# Antibody recognition of a Legionella metal-binding protein

The target was a metal-binding protein from Legionella londiniensis, or possibly one domain of it.

Target sequence: MKICLKTQALSRETVNVTADIMERMPVHVCAPCRLSCSFEVHKQDSYYLLFMDTKGTLSITCQRCAHPFEYEYHHKTELAVCDSDSTAERLMEQFDCMVIENTQINLLDILTDDLHLFLPEKHEDIQHCHTEIREYLKA

Starting antibody Fv, numbered sequentially along each chain: VH: QVKLQQSGAEFVKAGASVKLSCKTSGYDITSIAMHWVKQSPGQGLEWIGEIGPAFEVTNYNQKFKGKATLTVDKSSSTAYMHLNSLTSEDSAVYYCTSRYGLIESWGQGTTVTVSS VL: DIELTQSPLSLPVSLGDQASISCTSSQSLLGDFDYSELHWYLQKPGQSPKLLIYTISNRESGVPDRFSGSGSGTDFTLKISRVEAADLGIYFCSQTTITGITFGGGTKLEIK

Predicted structure:
Amino acid sequence: MKICLKTQALSRETVNVTADIMERMPVHVCAPCRLSCSFEVHKQDSYYLLFMDTKGTLSITCQRCAHPFEYEYHHKTELAVCDSDSTAERLMEQFDCMVIENTQINLLDILTDDLHLFLPEKHEDIQHCHTEIREYLKA
Amino acid sequence: QVKLQQSGAEFVKAGASVKLSCKTSGYDITSIAMHWVKQSPGQGLEWIGEIGPAFEVTNYNQKFKGKATLTVDKSSSTAYMHLNSLTSEDSAVYYCTSRYGLIESWGQGTTVTVSS
Amino acid sequence: DIELTQSPLSLPVSLGDQASISCTSSQSLLGDFDYSELHWYLQKPGQSPKLLIYTISNRESGVPDRFSGSGSGTDFTLKISRVEAADLGIYFCSQTTITGITFGGGTKLEIK
């Protein structure tokens, strides 16, 4: 899903999309991974700002007990999209940065990268893990 | 039918502040940016700024940075413009406007009159 | 900053005349994705501005075909082939770019 940053910034619109992530998924996330994403693009003097608000109910295979659990994913992304490393270096204290040579991004790639960074790998509380693993850990 | 309904005329003293409102109907205020425009006596139009709909990102004409503050209240579908430290130069008609699809809508305008 | 200069500031006409209004941009709008849209508005007495022409030459819905826009680069023209009483008011050009909006100073179309 390619987004032209120039066109999107000019439109002044919030775009709402449904994305099905099928490729490069974290191994512990069950397919298909369906996400709802709202995004806007804003132009600054020498870079673009991408704002994203992403939601989904995901099935995650707990890496401790090997059983699936449902996770309510909600992540907000603010990304400065720059055309040079020097601009990105100036902005890194304010924003996460991406450097590209043109004004196009792939939204699915950004969404997928966020899954790798921000999803849990296991039940947040071991008491929710399957009984077998709790018995093992007791020993 | 898209409609933009603005608040009524304001008569205020120099140094005061005002908050103007622009209520939307006929579309989702979170889907398209809202712009604000000043019309000075003698008919000049000046773009004040815009506020992005879902993330409330603002972009101001440099002339109005520090003068105007744009906000939205999504629950009431209302955009606001706050003008501070008013002077006689701020006496004008203020419009809200947006373009949803191929239809551009303007509010009816709010007259602000600043007295010394 | 982009500036739009309109000419004339006042244009007296008789009904049925052809009218022509000029808008000159301080920077070229051609081939630059940052300077994408020049528009024309009519503001009748006591009313808000109303879009007539978008993107140089496209008539907004409901706008009569006696209105036409043209131009390129820095020079743009709005023409009215046969002026009617409903056409009287103040005409503004505007430029919507990726970073904001600029308006011309206005042209008052009025009866001689």

None of these binders was made or assayed, and all structures and effects on binding are predictions.

## 1. Heavy 55 and light 99

Heavy p.Phe55Tyr + light p.Thr99Lys gave a large predicted loss against the starting design. In CDR-H2, heavy Phe55 had lain across the target's strands at Ser38 to Glu40 and Phe51 to Asp53, while light Thr99 in CDR-L3 only grazed target Arg12. The mutant could not be placed reliably on the target. A buried hydroxyl or a lysine near arginine might have been responsible, but the two were not separated.

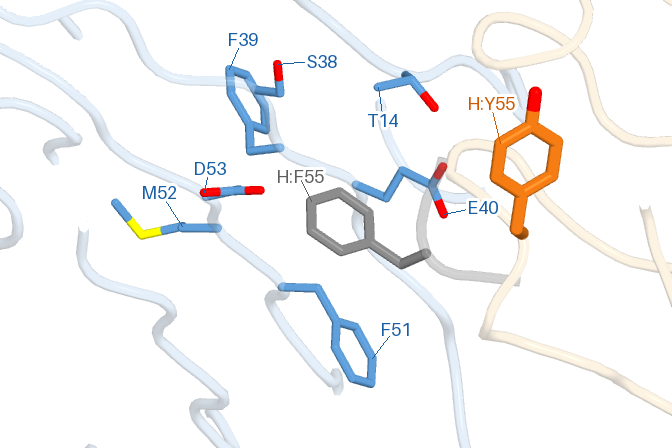
Heavy p.Phe55Tyr laid onto the earlier pose near target Phe39, Glu40 and Phe51, with the old side chain gray, the new one orange and target residues blue. Only one of the repeated predictions is pictured each time, with dashes for its possible hydrogen bonds; the discussion ignores those that don't recur across predictions.

## 2. Heavy 55

With heavy p.Phe55Leu alone, predicted affinity was far lower. Again no dependable binding pose emerged. Leucine is hydrophobic but lacks phenylalanine's broad, flat face, so this patch of the target probably required shape as well as nonpolar character. The starting design remained the incumbent.

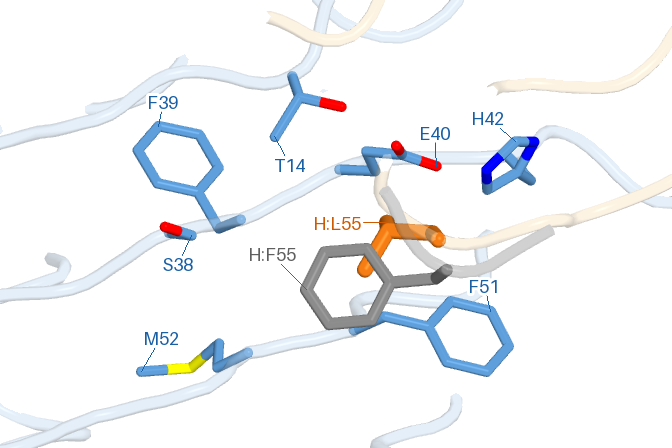
Heavy p.Phe55Leu overlaid on the earlier pose, with target Phe39, Glu40, Phe51 and Met52.

## 3. Heavy 54

Heavy p.Ala54Arg was predicted to be harmless, though no real improvement. The CDR-H2 alanine had touched target Thr14 and made backbone hydrogen bonds to Thr14 and Glu40. Arginine lost the bond to Thr14 but reached target Ser38 and formed a salt bridge with Asp53, and light Ile98 picked up target Leu10. The cost of ordering and desolvating a long charged side chain may have cancelled these additions. The replacement was not kept.

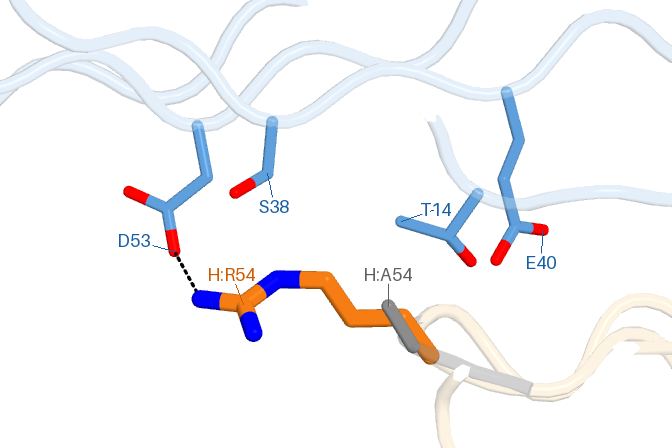
Heavy p.Ala54Arg beside target Thr14, Ser38, Glu40 and Asp53.

## 4. Heavy 54 and light 33

The modelled interaction became stronger with heavy p.Ala54Tyr + light p.Phe33Asp. Tyrosine gave up alanine's backbone hydrogen bonds, but packed against target Thr14, Ser38 and Asp53 and hydrogen-bonded to Asp53. In CDR-L1, Asp33 exchanged the phenylalanine's packing on target Lys6 for a backbone hydrogen bond. Light Ile98 again met target Leu10, and heavy Pro53 left target Glu40.

A ring with a polar tip plausibly suited the edge of the strands, and an acid the neighborhood of a lysine, but neither was tried alone. This mutant became the incumbent.

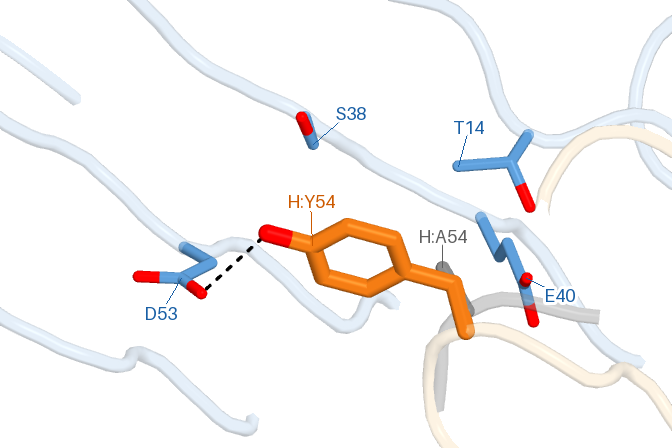
Heavy p.Ala54Tyr with target Thr14, Ser38, Glu40 and Asp53.

## 5. Heavy 104 and light 31

Heavy p.Glu104Asp + light p.Gly31Asp left predicted affinity essentially unchanged. Neither position, in CDR-H3 and CDR-L1 respectively, held a persistent contact with the target before or after, which probably explained the indifference. The incumbent stayed.

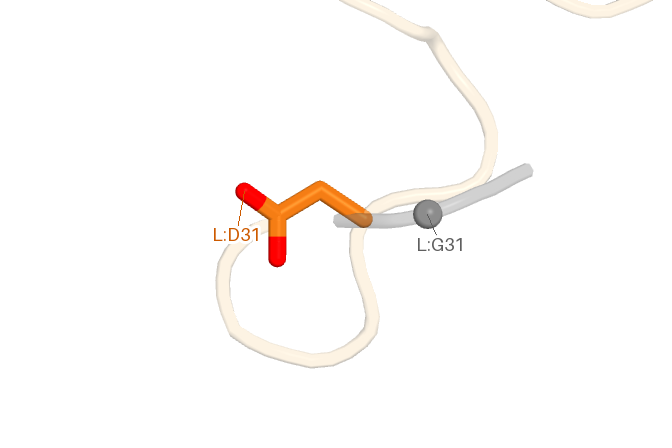
Light p.Gly31Asp, with no target residue near enough to draw.

## 6. Heavy 31, heavy 57 and light 98

Heavy p.Ser31Arg + heavy p.Val57Asn + light p.Ile98Tyr was predicted to be very harmful. Heavy Ser31 had bonded backbone to backbone with target Thr14, and heavy Val57 had rested on target His42 and Phe51. Light Ile98 had sat between the target's helix (Lys6, Ala9, Leu10) and its strand residues Lys43 and Tyr48. The mutant had no trustworthy pose. Lost nonpolar packing or crowding by tyrosine were possible causes, and all three replacements were dropped.

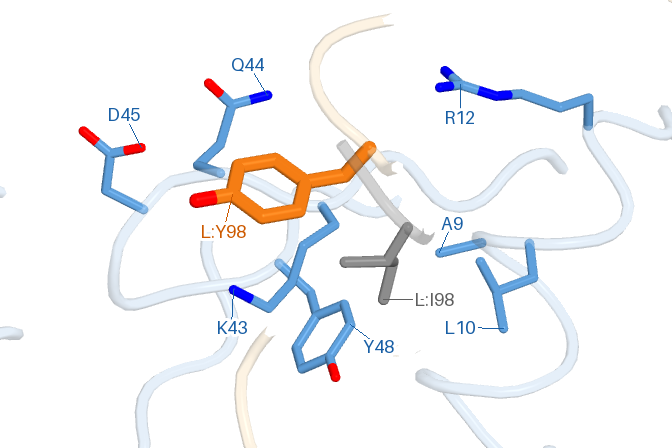
Light p.Ile98Tyr among target Ala9, Leu10, Lys43 and Tyr48.

## 7. Light 31

On its own, light p.Gly31Asp was neutral in the prediction. Like the glycine, the aspartate found no lasting partner on the target. Light Asp33 lost its backbone hydrogen bond to target Lys6, which suggested that this bond was worth little. The incumbent was unchanged.

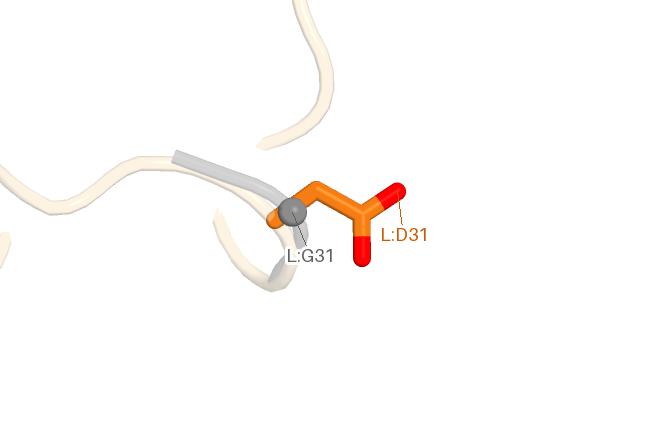
Light p.Gly31Asp, shown without target residues because none lay close enough.

## 8. Light 37

A predicted loss followed light p.Glu37Tyr. The CDR-L1 glutamate had made no stable contact, whereas tyrosine packed against Leu10 of the target helix. Light Asp32 gained a salt bridge to target Lys6 as light Asp33 lost its bond there. These contacts did not account for the loss, and the mutant was set aside.

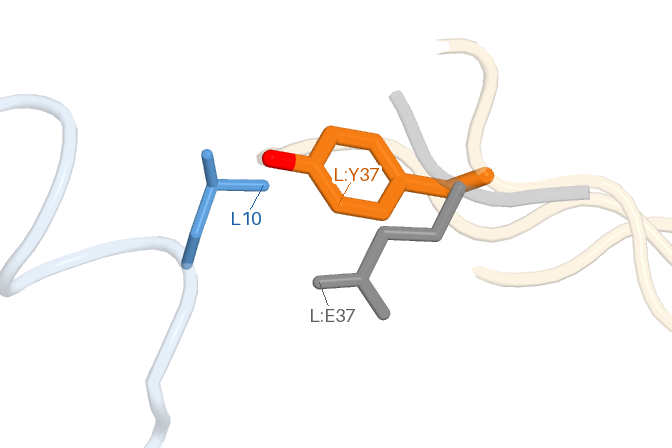
Light p.Glu37Tyr next to target Leu10.

## 9. Light 31, 37 and 98

Predicted affinity was higher with light p.Gly31Asp + light p.Glu37Tyr + light p.Ile98Glu. Asp31 now packed against target Lys6 and formed a salt bridge with it, while Tyr37 again covered target Leu10. Glu98 preserved the isoleucine's packing and added a hydrogen bond to target Tyr48. Light Thr99 settled against target Lys43, and light Asp33 lost its bond to Lys6.

Glutamate plausibly suited a site flanked by lysines, with its methylenes supplying packing and its carboxylate accepting a hydrogen bond. Since the first two replacements had been neutral and harmful singly in the predictions, the gain presumably depended on Glu98, either by itself or in concert with them. All three entered the incumbent.

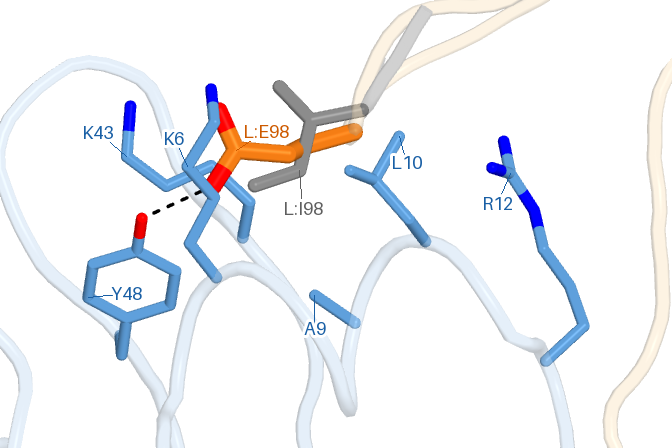
Light p.Ile98Glu surrounded by target Lys6, Ala9, Leu10, Lys43 and Tyr48.

## 10. Heavy 52 and 55

Heavy p.Gly52Lys + heavy p.Phe55Leu made the modelled interaction much weaker. Gly52 in CDR-H2 had only brushed target Glu40, while Phe55 had covered the strands, and the mutant's placement was uncertain. Leu55 alone had caused a similar collapse in mutant 2, so little could be learned about the lysine. Neither was retained.

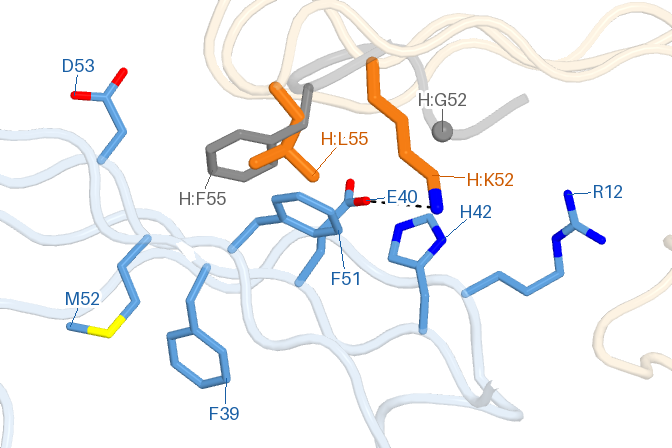
Heavy p.Phe55Leu + heavy p.Gly52Lys near target Arg12, Glu40, His42 and Phe51.

## 11. Heavy 31, 35 and 55

For heavy p.Ser31Glu + heavy p.His35Gly + heavy p.Phe55Ile, the predicted loss was large. In CDR-H1, Ser31 had held target Thr14 through the backbone and His35 had lightly touched target Arg12. No credible pose remained. Branched isoleucine may have been a poor substitute for the ring on the strands, although the other replacements could have contributed. The incumbent stood.

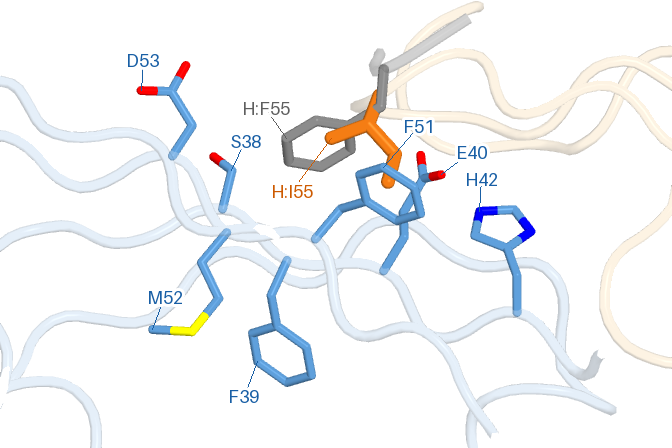
Heavy p.Phe55Ile superposed on the earlier pose, with target Phe39, Glu40, Phe51 and Met52.

## 12. Heavy 32 and 55

Predicted affinity was much lower after heavy p.Ile32Asn + heavy p.Phe55Asn. Ile32 had packed against Arg12 and Glu13 in the target's loop, and Phe55 against its strands. Small polar amides probably could not supply the same nonpolar surface, and the complex was no longer modelled with confidence. The pair was discarded.

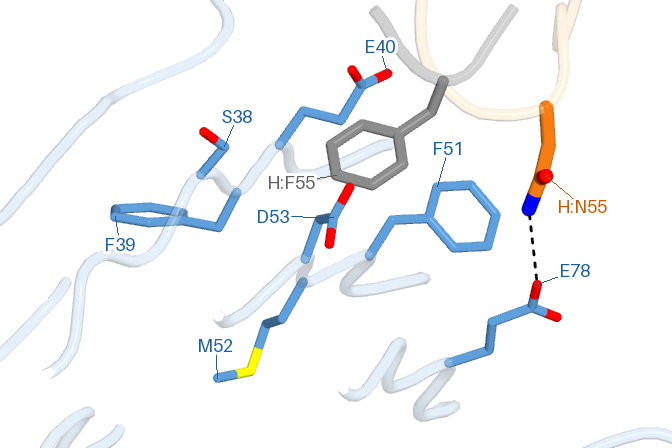
Heavy p.Phe55Asn with target Phe39, Glu40, Phe51 and Asp53.

## 13. Light 31

Light p.Asp31Glu brought neither a predicted gain nor a loss. Glutamate kept both the packing and the salt bridge with target Lys6, whose flexible side chain could apparently meet an acid of either length. The incumbent kept aspartate.

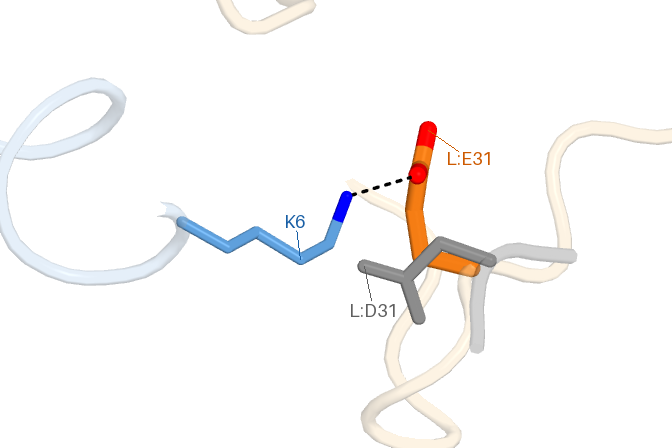
Light p.Asp31Glu beside target Lys6.

## 14. Heavy 50, heavy 55 and light 98

The combination heavy p.Glu50Trp + heavy p.Phe55Trp + light p.Glu98Trp was predicted to be severely harmful. It removed heavy Glu50's salt bridge to target Arg12, the phenyl ring on the strands, and light Glu98's hydrogen bond to target Tyr48. No reliable pose was found. Bulky indoles may have overfilled these sites, but their separate effects were unknown, and none was carried forward.

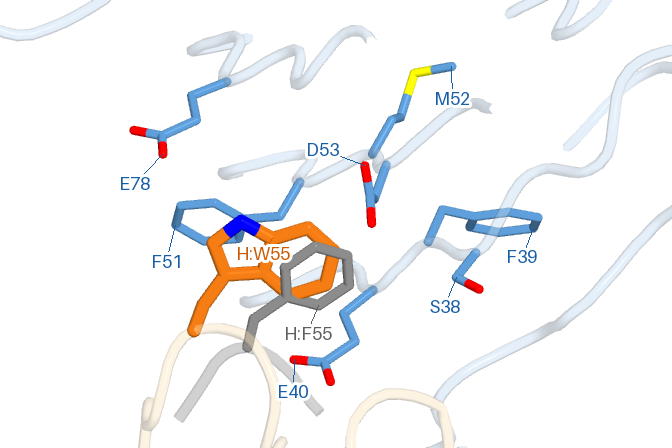
Heavy p.Phe55Trp near target Phe39, Glu40, Phe51 and Met52.

## 15. Heavy 52

The modelled interaction held about level with heavy p.Gly52Ser. Glycine had skimmed target Glu40, and serine added only a faint touch on target His42. There was evidently room for a side chain, but this one seemed too short to use it. The incumbent did not change.

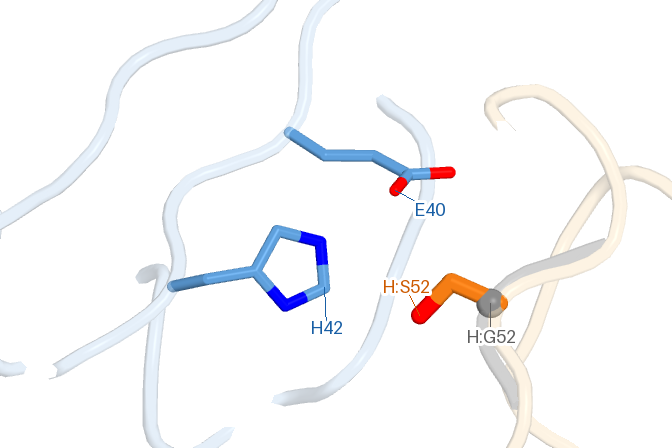
Heavy p.Gly52Ser with target Glu40 and His42.

## 16. Heavy 52

Heavy p.Gly52Arg was predicted to be helpful. Where glycine had scarcely reached the target, arginine packed against Arg12, Glu40 and His42 and hydrogen-bonded to the backbone of Ala9 and Val41. Heavy His35 closed onto target Arg12, while heavy Phe55 lost contact with target Ser38.

Arginine's reach and its hydrogen-bond donors probably let it bridge helix and strand as serine could not. No salt bridge to target Glu40 appeared, so charge pairing was not the obvious explanation. This mutant became the incumbent.

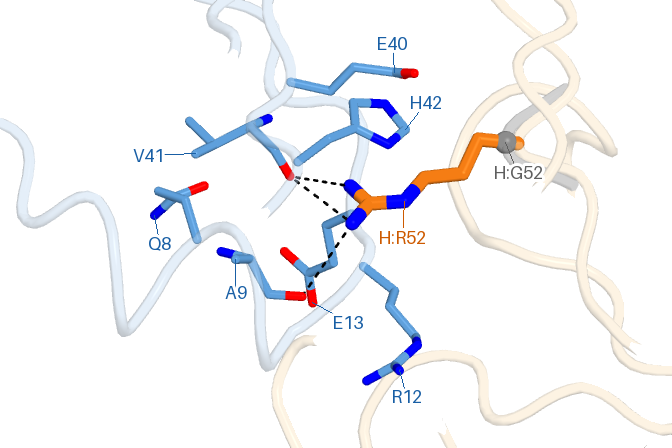
Heavy p.Gly52Arg among target Ala9, Arg12, Glu40, Val41 and His42.

## 17. Light 32, 98 and 99

With light p.Asp32Glu + light p.Glu98Arg + light p.Thr99Asn, the modelled interaction became far weaker. Position 32 remained at the margin of the target helix. Arg98 lost the glutamate's helix contacts and its bond to target Tyr48, and put a positive charge beside target Lys43, while Asn99 lost the threonine's hold on that lysine. Light Asp31 no longer packed on target Lys6, nor heavy His35 on target Arg12. Heavy Arg52 gained a salt bridge to target Glu40 but lost its bond to target Ala9.

Repulsion and lost packing at light 98 offered a likely explanation, although that replacement was not isolated. The incumbent was retained.

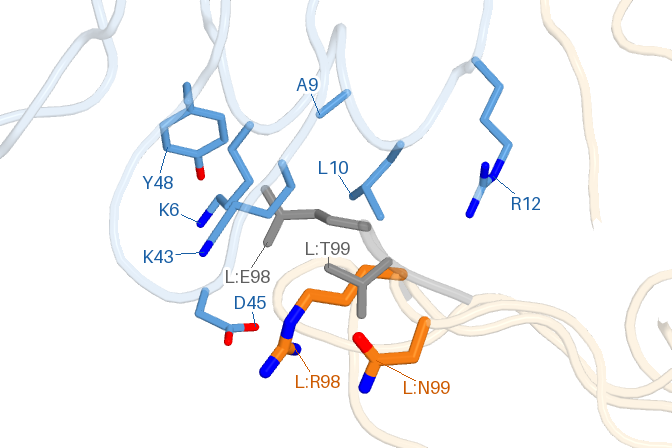
Light p.Glu98Arg + light p.Thr99Asn with target Lys6, Leu10, Lys43 and Tyr48.

## The final design and the target's preferences

The best design was mutant 16, with a confidently modelled interface and far higher predicted affinity than the start. It carried heavy p.Gly52Arg + heavy p.Ala54Tyr + light p.Gly31Asp + light p.Phe33Asp + light p.Glu37Tyr + light p.Ile98Glu.

Final sequence: VH: QVKLQQSGAEFVKAGASVKLSCKTSGYDITSIAMHWVKQSPGQGLEWIGEIRPYFEVTNYNQKFKGKATLTVDKSSSTAYMHLNSLTSEDSAVYYCTSRYGLIESWGQGTTVTVSS VL: DIELTQSPLSLPVSLGDQASISCTSSQSLLDDDDYSYLHWYLQKPGQSPKLLIYTISNRESGVPDRFSGSGSGTDFTLKISRVEAADLGIYFCSQTTETGITFGGGTKLEIK

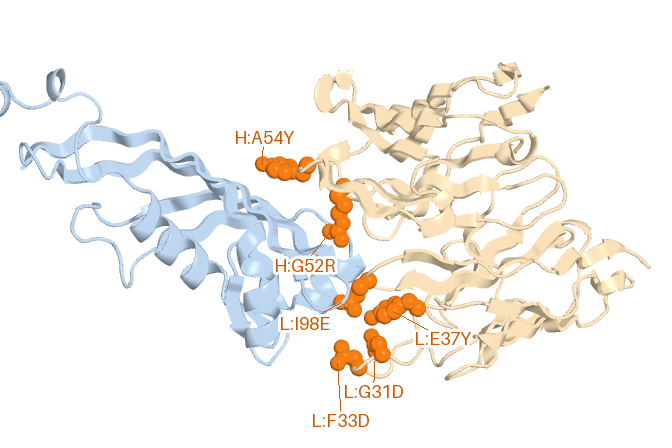
The final complex, with the target pale blue, the binder pale orange and side chains that differ from the start as orange spheres.

On the target's strands, the predictions favored phenylalanine at heavy 55, with nonpolar Val57 beside it. Every mutant lacking that phenylalanine lost its pose, though only leucine was tried in isolation. They also favored arginine at heavy 52, reaching the target backbone at Ala9 and Val41. Tyrosine at heavy 54, bonded to target Asp53, was favored as part of a pair.

At the target's Arg12 to Thr14 loop, every incumbent kept backbone hydrogen bonds from heavy Thr30, Ser31 and Ala33 and light Thr97, packing from heavy Ile32, and a salt bridge from heavy Glu50. Around target Lys6, Lys43 and Tyr48, the predictions favored an acidic light chain, with glutamate at 98 accompanied by either acid at 31. Light Tyr37, on target Leu10, belonged to a predicted gain only in that company.

The predictions argued against replacing heavy Phe55 and, less directly, against making the nonpolar packing residues polar or putting a large aromatic or positive side chain at light 98.